The target is TnpV, a protein from Bacillota bacteria, and the sequence used here may cover just one domain of it. The site of interest lies mostly on helices and mixes charged, polar and hydrophobic side chains.

Target sequence: MAETFGIKYREENGIKYPVLEEEMNEEEIMAQLNRYGRRAAIHFKSLDPERYQVLLLNGKLFPMLQNIEKEAEEMHDHLMEQTVEKMRKTEQVRPEDTMAMASLRTQADMEVRRQVIEEMLQKLA

The binder is a nanobody of 115 residues, with three variable loops called CDR1, CDR2 and CDR3. Its starting sequence is: QVQLQESGGGLVQAGGSLRLSCAVSGITSSNYSVYWYRQAPGKQRELVAIIFSFGITLYADSAKGRFTISRDNTKNTVYLQMDNLKPEDTAVYYCNARYRGESYWGQGTQVTVSS

Predicted structure:
Amino acid sequence: MAETFGIKYREENGIKYPVLEEEMNEEEIMAQLNRYGRRAAIHFKSLDPERYQVLLLNGKLFPMLQNIEKEAEEMHDHLMEQTVEKMRKTEQVRPEDTMAMASLRTQADMEVRRQVIEEMLQKLA
Amino acid sequence: QVQLQESGGGLVQAGGSLRLSCAVSGITSSNYSVYWYRQAPGKQRELVAIIFSFGITLYADSAKGRFTISRDNTKNTVYLQMDNLKPEDTAVYYCNARYRGESYWGQGTQVTVSS
């Protein structure tokens, strides 16, 4: 699916047709979600499958998940900045040590993802 | 249509406190985040604090320990409590709501901190 200024498209026989977000099926929705959106969708479907289906059928599932995933990514970016700096000071790593900093960023990413997922899933309860 | 209205700005002496409010209308759920920004004369707009719809708050270094962002979902209003104000906090403060990939801005409220 292609997107131009917030309008999503699908292509059939070389012709692009607009796809309204309210008309997306589950497969199209999952393909458009980022890592956090997909995790939220899986959890929500498991937690409350009836409400999941209602939101899917009335076209409100994707807008809800899209909002959640965008907030999760913004939270991730801001927490990464704070977490890397905290870890750098704790481990006394010089910023110019590129290999050590790359290792710190990998560790921070894993911890931040865990924290963001935890917070995101609590919202879905 | 989504509308944001800031209030609570004014003139205050250094060391004092103000509470800014951002009243949000036109969003039928609490599933939005609010960012507070500020812009001093001749400077770029800078982030002050964020409150996400899932409750996490984040602060810029300049605000940490002195400012507190909070929300009251029953009033659809987000607050920025500013304590121990300094002259360098003088700026126009803007709230910015983010909902479903869209960004909505208030008109801004002036905060002036005198020495």
């Amino acid at each position: 699916m292609a997107e131009t200024f917030g309008i999503k498209y699908r292509e059939e026989n070389g012709i692009k047709y607009p796809v309204l977000e309210e008309e997306m099926n589950e497969e199209e929705i999952m393909a458009q979600l980022n890592r956090y959106g997909r995790r939220a969708a899986i959890h929500f479907k498991s937690l409350d499958p009836e409400r999941y289906q209602v939101l899917l059928l009335n076209g409100k599932l994707f807008p809800m998940l899209q909002n959640i995933e965008k907030e999760a990514e913004e939270m991730h970016d801001h927490l990464m900045e704070q977490t890397v700096e905290k870890m750098r000071k704790t481990e006394q790593v010089r910023p110019e040590d590129t290999m050590a900093m790359a290792s710190l960023r990998t560790q921070a990413d894993m911890e931040v993802r865990r924290q963001v997922i935890e917070e995101m899933l609590q919202k879905l309860a | 249509q989504v509308q944001l209205q800031e209030s609570g700005g004014g003139l205050v002496q250094a060391g004092g406190s103000l509470r800014l409010s951002c009243a949000v209308s036109g969003i039928t759920s609490s599933n939005y985040s609010v960012y507070w920004y500020r812009q001093a004369p001749g400077k770029q707009r800078e982030l002050v604090a964020i409150i996400f719809s899932f409750g996490i708050t984040l602060y810029a270094d300049s605000a940490k320990g002195r400012f507190t962002i909070s929300r009251d979902n029953t009033k659809n209003t987000v607050y920025l409590q500013m304590d121990n104000l300094k002259p360098e906090d003088t700026a126009v403060y803007y709230c910015n709501a983010r909902y479903r990939g869209e960004s909505y801005w208030g008109q801004g409220t002036q905060v002036t901190v005198s020495s």

Residues are numbered sequentially along each chain, not by an antibody scheme. Every structure and outcome here is a computational prediction, and none comes from an assay. Each variant is made from the current lead, the best design so far, and compared with it. The first lead is the starting design, which the model cannot place on the target with confidence.

Q: The binder's Leu58, in CDR2, has no reliable contacts to begin with. What does Leu58Asp do?

A: The variant comes out behind in the prediction. Its placement is also uncertain, so no contact explains the result.

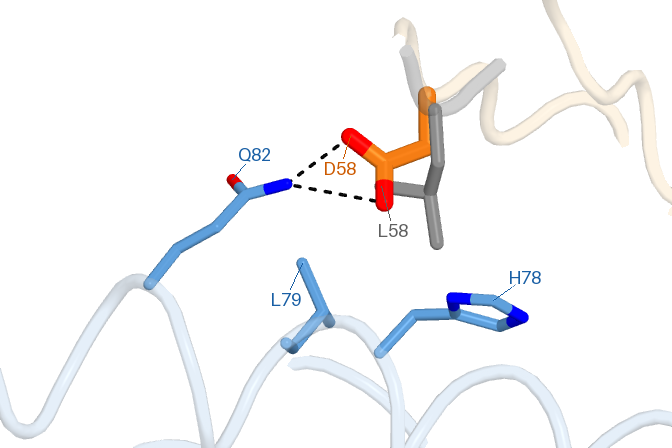
Leu58Asp with target His78, Leu79 and Gln82, showing the old side chain in gray, the new one in orange and the target's residues in blue. These views use one predicted model apiece and draw its polar contacts as dashes; the discussion ignores those that don't recur across predictions.

Q: In the binder's CDR3, Arg100 likewise has no known partner. How does Arg100Ala fare?

A: Predicted binding is weaker. A long, positive side chain is gone, but without a settled pose its role is unclear.

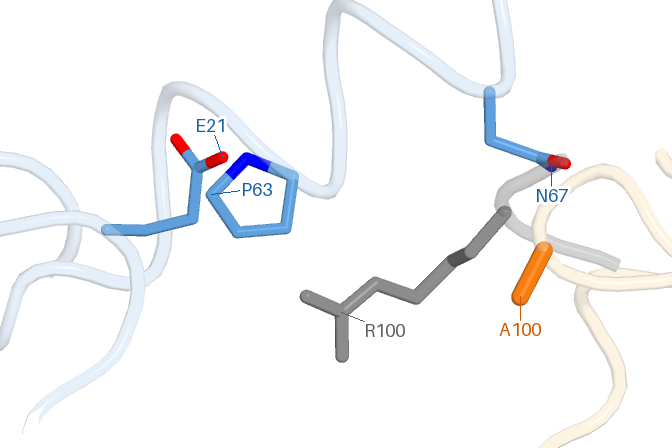
Arg100Ala with target Glu21, Pro63 and Asn67.

Q: Next door is the binder's Gly101, also without defined contacts. What about Gly101Ala?

A: This substitution is expected to hurt, and the pose stays unresolved. Alanine restricts the backbone more than glycine does, though nothing shows that this is the cause.

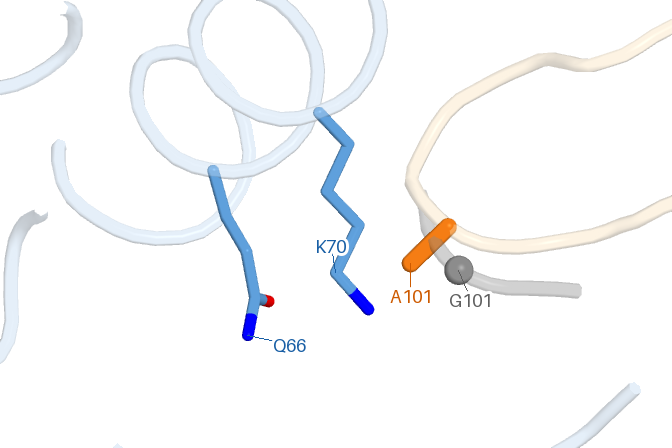
Gly101Ala with target Gln66 and Lys70.

Q: What happens with Ser53Arg, at a CDR2 position whose contacts are still unknown?

A: The variant is less likely to bind, by the model. The added bulk and charge bring no dependable pose, and the starting design remains the lead.

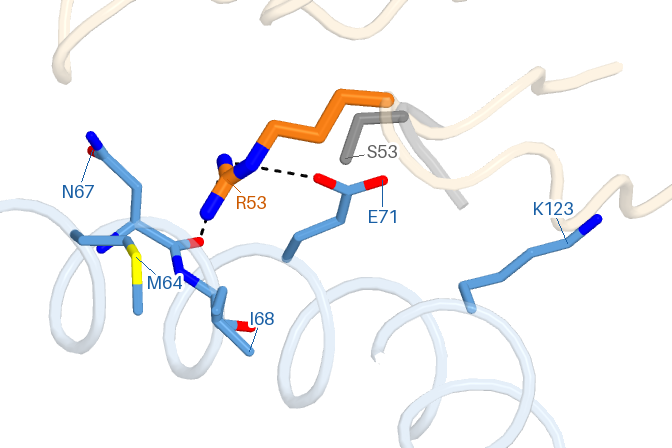
Ser53Arg with target Asn67, Ile68 and Glu71.

Q: Back at the binder's Leu58, still without an established partner, what does Leu58Phe do?

A: It comes out far ahead in the prediction and becomes the current lead. The nanobody now has a credible pose, with Phe58 resting against the target's His78, Leu79 and Gln82. A broad hydrophobic ring plausibly helps to anchor a binder that has little else holding it in place.

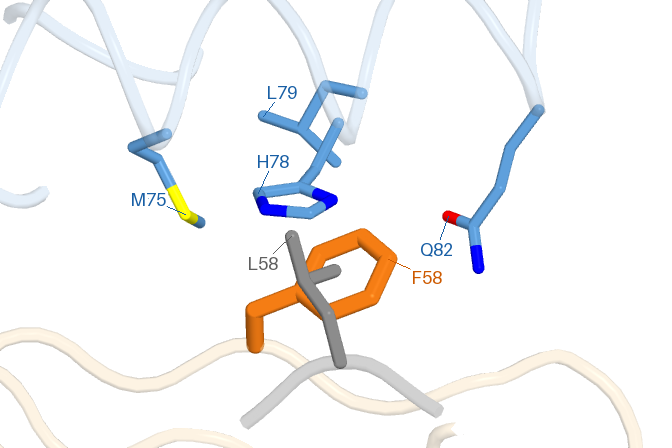
Leu58Phe with target Met75, His78, Leu79 and Gln82.

Q: The binder's Phe52, in CDR2, lies against the target's Glu71, Glu74 and Met75. What is the effect of Phe52Tyr?

A: Predicted binding is much weaker, and the model can no longer place the nanobody reliably. Tyrosine adds only a hydroxyl, which suggests that this spot has little room or little tolerance for a polar group.

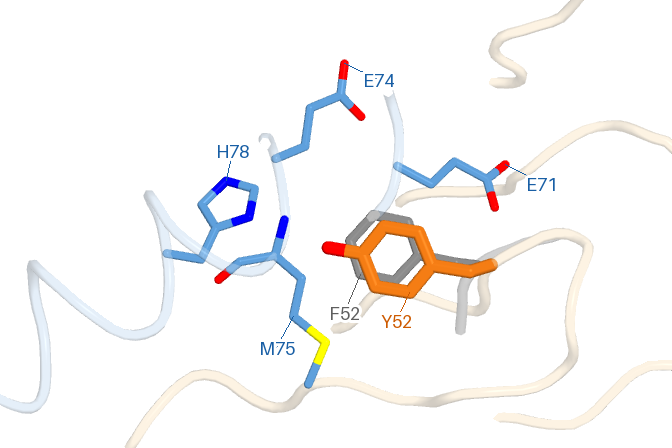
Phe52Tyr with target Glu71, Glu74, Met75 and His78.

Q: How does the same chemical change play out as Phe58Tyr, where the ring meets the target's His78, Leu79 and Gln82?

A: It is expected to hurt. Tyr58 keeps those neighbours and even adds a hydrogen bond to Gln82. That bond may not repay the cost of taking the hydroxyl out of water.

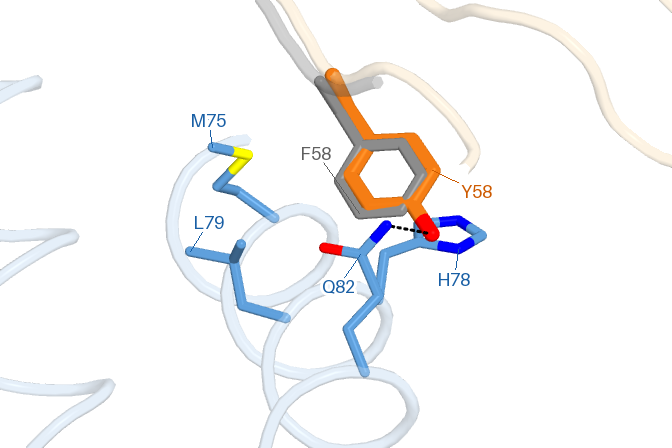
Phe58Tyr with target His78, Leu79 and Gln82.

Q: The binder's Phe54, in CDR2, contacts the target's Ile68, Glu71 and Met120, and its backbone forms a hydrogen bond to Glu71. What does Phe54Ile bring?

A: The variant is more likely to bind, by the model, and takes over as the lead, carrying Phe58 with it. Ile54 nestles against Ile68 and keeps the backbone bond, while the other packing is lost. A compact hydrophobic side chain may simply fit here more comfortably than a ring.

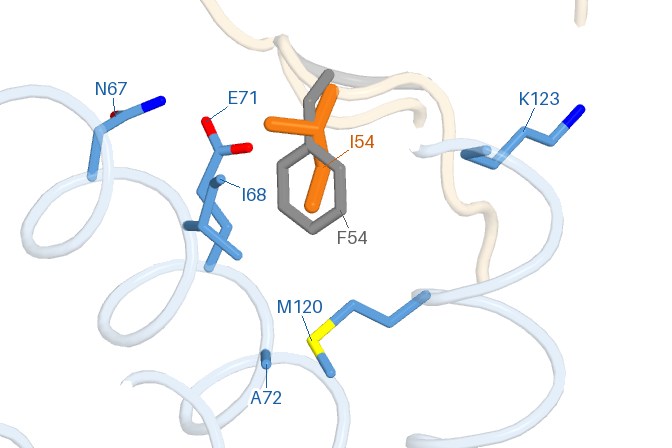
Phe54Ile with target Ile68, Glu71 and Met120.

Q: The binder's Phe52 touches two target glutamates, Glu71 and Glu74, as well as Met75. What follows from Phe52Arg?

A: The variant falls far behind in the prediction. The nanobody adopts a different pose, in which Arg52 forms a salt bridge with the target's Glu91 and both hydrogen bonds to and leans on Ser103 and Gln107. The original site apparently needs a nonpolar ring more than an opposite charge, perhaps to cover Met75 and the glutamates' carbon stems.

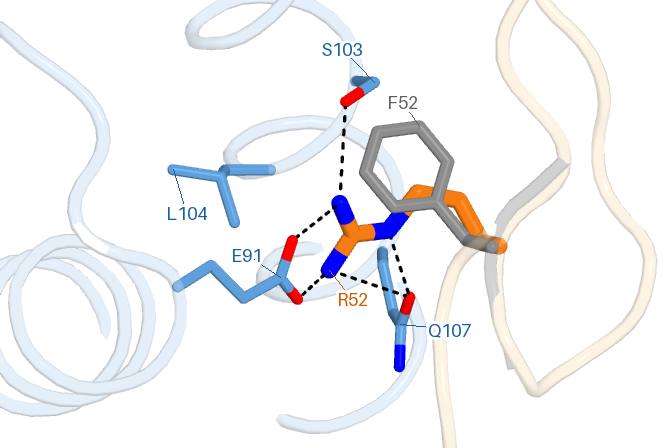
Phe52Arg with target Glu91, Ser103 and Gln107, the old binder laid onto the new pose.

Q: The binder's Ile54 sits against the target's Ile68, with its backbone bonded to Glu71. How does Ile54Asn compare?

A: Binding is predicted to be far weaker, with no trustworthy pose. Asparagine is similar in size but polar, so the likely problem is the loss of hydrophobic contact with Ile68.

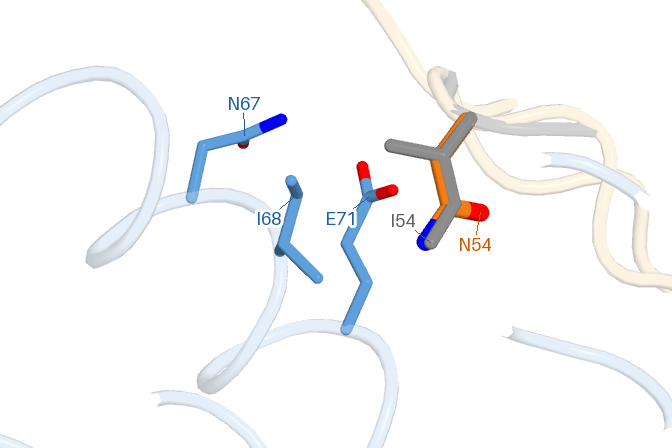
Ile54Asn with target Asn67, Ile68 and Glu71, the variant laid onto the earlier design's pose.

Q: In CDR1, the binder's Asn31 only grazes the target's Asn67. What does Asn31Gly do?

A: It is expected to hurt a great deal. The pose shifts, leaving Gly31 just brushing the target's Glu23. So light an original contact hardly explains the drop, and glycine may instead make the loop too flexible.

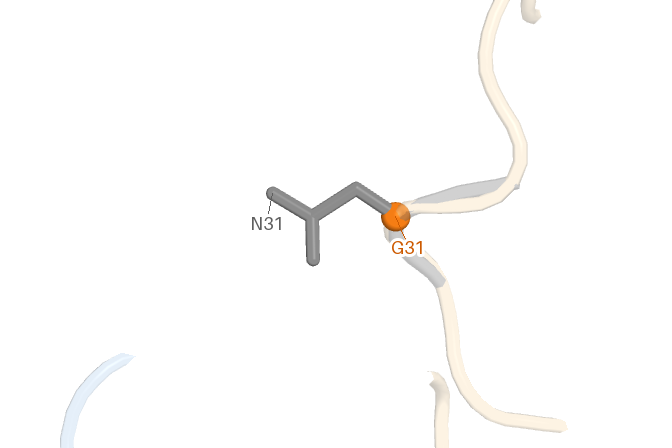
Asn31Gly, with the old binder laid onto the new pose and no target residue close enough to draw.

Q: The binder's Tyr35, in CDR1, forms a hydrogen bond with the target's Glu74. What comes of Tyr35Trp?

A: The variant is much less likely to bind, by the model, and its position on the target becomes uncertain. Tryptophan can donate a hydrogen bond, but from a bulkier ring and at a different angle, which probably does not suit Glu74.

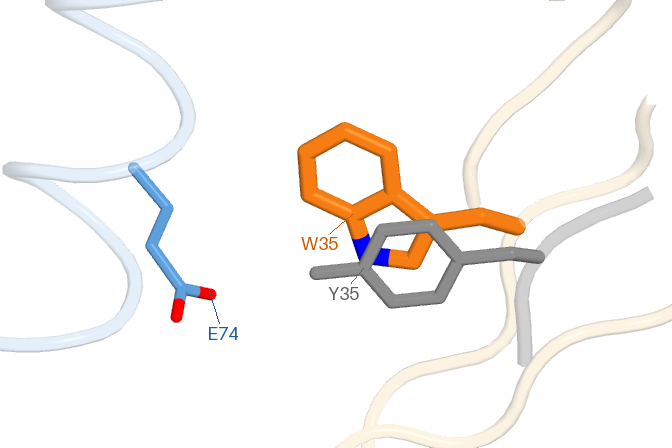
Tyr35Trp with target Glu74.

Q: And Tyr35Ile, at that same contact with the target's Glu74?

A: This too lands far behind in the prediction, without a settled pose. Isoleucine is shorter and has no side-chain donor. Together, the two variants suggest that tyrosine's reach and hydroxyl both matter.

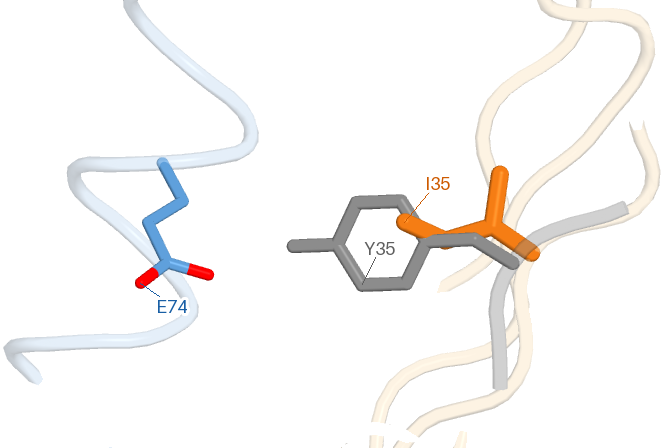
Tyr35Ile with target Glu74.

Q: What does Phe58Ser do to the binder's hold on the target's His78, Leu79 and Gln82?

A: Predicted binding weakens sharply, and the pose is no longer dependable. Serine is probably too small and polar to cover this patch.

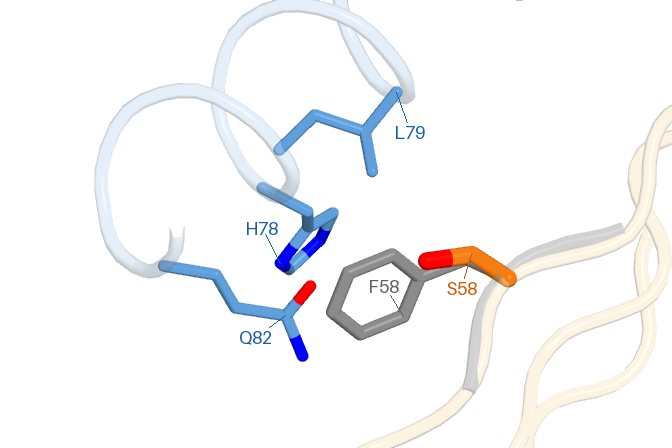
Phe58Ser with target His78, Leu79 and Gln82, the variant laid onto the earlier design's pose.

Q: Returning to the binder's Asn31 and its faint contact with the target's Asn67, how does Asn31Ser fare?

A: The prediction is about level, and the lead keeps Asn31. Ser31 makes no consistent contact with the target. This supports the idea that glycine's trouble lies in the backbone and not in a lost contact.

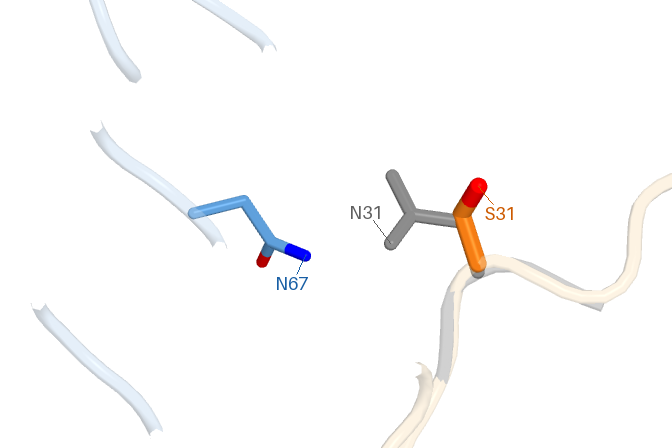
Asn31Ser with target Asn67.

Q: The binder's Tyr59, in CDR2, bonds to the target's Gln82 through its backbone. What is the result of Tyr59Lys?

A: Predicted binding is essentially unchanged, so the lead stays. Lys59 keeps the backbone hydrogen bond, which probably explains the tolerance. Elsewhere, the salt bridge between the binder's Arg98 and the target's Glu74 disappears at no evident net cost.

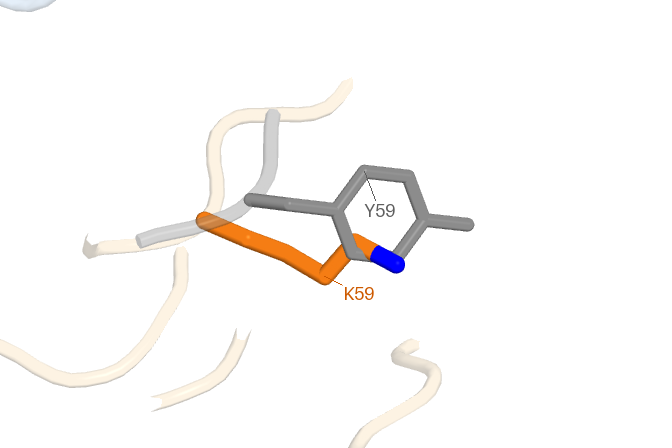
Tyr59Lys, with no target residue close enough to draw.

Q: The binder's Ile56, in CDR2, rests on the target's Met75, Glu119 and Lys123. What does Ile56Met change?

A: Predicted binding is stronger, and this becomes the current lead, retaining Ile54 and Phe58. Met56 still meets Met75 and Glu119, leaves Lys123, and reaches Glu71, Ala72 and Met120. The binder's Thr57 gains a backbone hydrogen bond to Glu119, while its Ile54 loses the one to Glu71. The longer, flexible side chain likely fills the space between these helical stretches better.

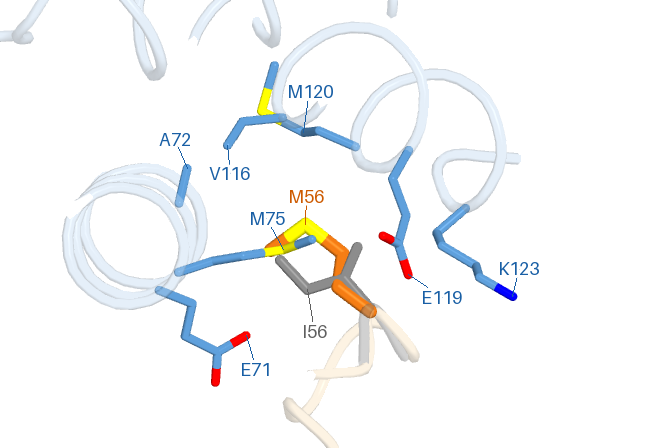
Ile56Met with target Glu71, Ala72, Met75, Glu119, Met120 and Lys123.

Q: The binder's Phe58 still covers the target's His78, Leu79 and Gln82. What happens when Phe58Leu restores the original residue?

A: The two come out about even in the prediction, and Phe58 is kept. Leu58 contacts His78 and Leu79 but not Gln82. The binder's Ile54 regains its backbone bond to Glu71, and its framework Asp61 forms a salt bridge with the target's Lys86, though binder Lys64 also nears that like charge. Asp61 and Lys64 lose their contacts with Gln82, and binder Asn31 loses a hydrogen bond to Asn67.

The ring that mattered so much earlier now seems dispensable, perhaps because Ile54 and Met56 help hold the pose. A substitution's value can depend on the rest of the design.

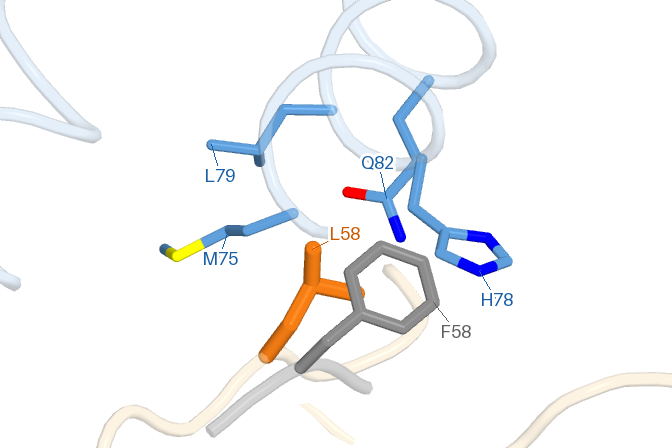
Phe58Leu with target His78, Leu79 and Gln82.

Q: What about Phe52His, where the binder's ring lies on the target's Glu71, Glu74 and Met75?

A: The variant is less likely to bind, by the model. His52 retains contact only with Glu71, although the binder's Ser33 gains a hydrogen bond to that residue. The smaller, more polar ring seems unable to cover Glu74 and Met75 as phenylalanine does.

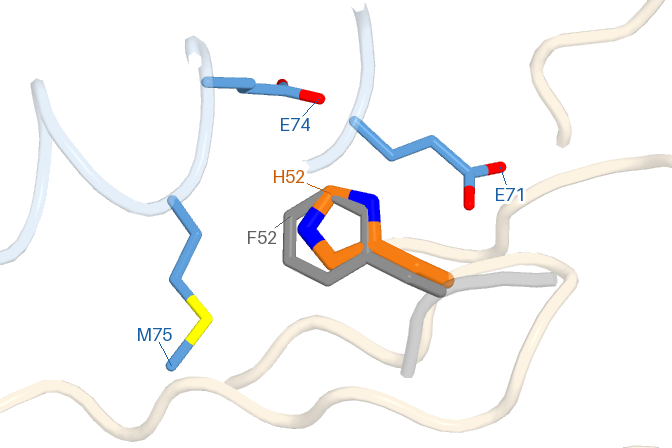
Phe52His with target Glu71, Glu74 and Met75.

The best design overall carries Phe54Ile, Ile56Met and Leu58Phe, all in CDR2. It comes out far ahead of the start in the prediction, with a confidently modelled interface.

Final sequence: QVQLQESGGGLVQAGGSLRLSCAVSGITSSNYSVYWYRQAPGKQRELVAIIFSIGMTFYADSAKGRFTISRDNTKNTVYLQMDNLKPEDTAVYYCNARYRGESYWGQGTQVTVSS

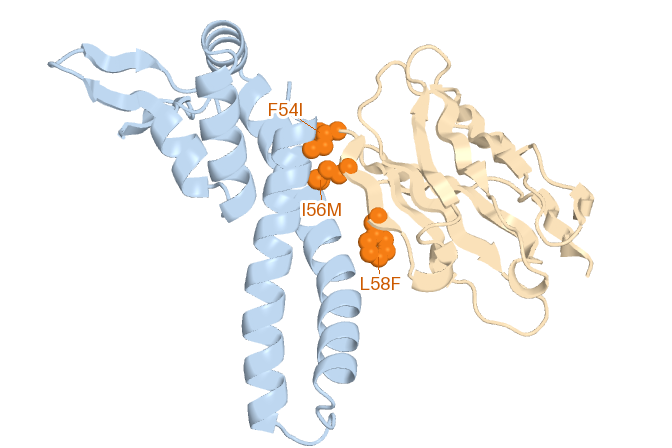
The whole final complex, with the target in pale blue, the binder in pale orange and the side chains that differ from the start as orange spheres.

For this target, the predictions favor a hydrophobic CDR2 laid along the helical surface. That means phenylalanine at binder position 52 over target Glu71, Glu74 and Met75, a compact isoleucine at 54 against Ile68, and methionine at 56 reaching Ala72, Met75 and Met120. Position 58 needs a sizeable nonpolar side chain on His78 and Leu79: phenylalanine, or leucine once Ile54 and Met56 are present.

Polar contacts surround this core. The predictions favor keeping the binder's Tyr35 for its hydrogen bond to target Glu74. In the final model, binder Ser53 also bonds to Asn67 and Glu71, Arg98 pairs with Glu74, and the backbones of Thr57 and Tyr59 bond to Glu119 and Gln82, respectively. Binder position 59 tolerates lysine, and position 31 tolerates serine.

The changes to avoid, by the model, are polar or charged side chains at 52, 54 and 58, glycine at 31, and tryptophan or isoleucine at 35. Even beside the target's glutamates, well-fitted nonpolar packing is predicted to serve this core better than an added charge or hydroxyl.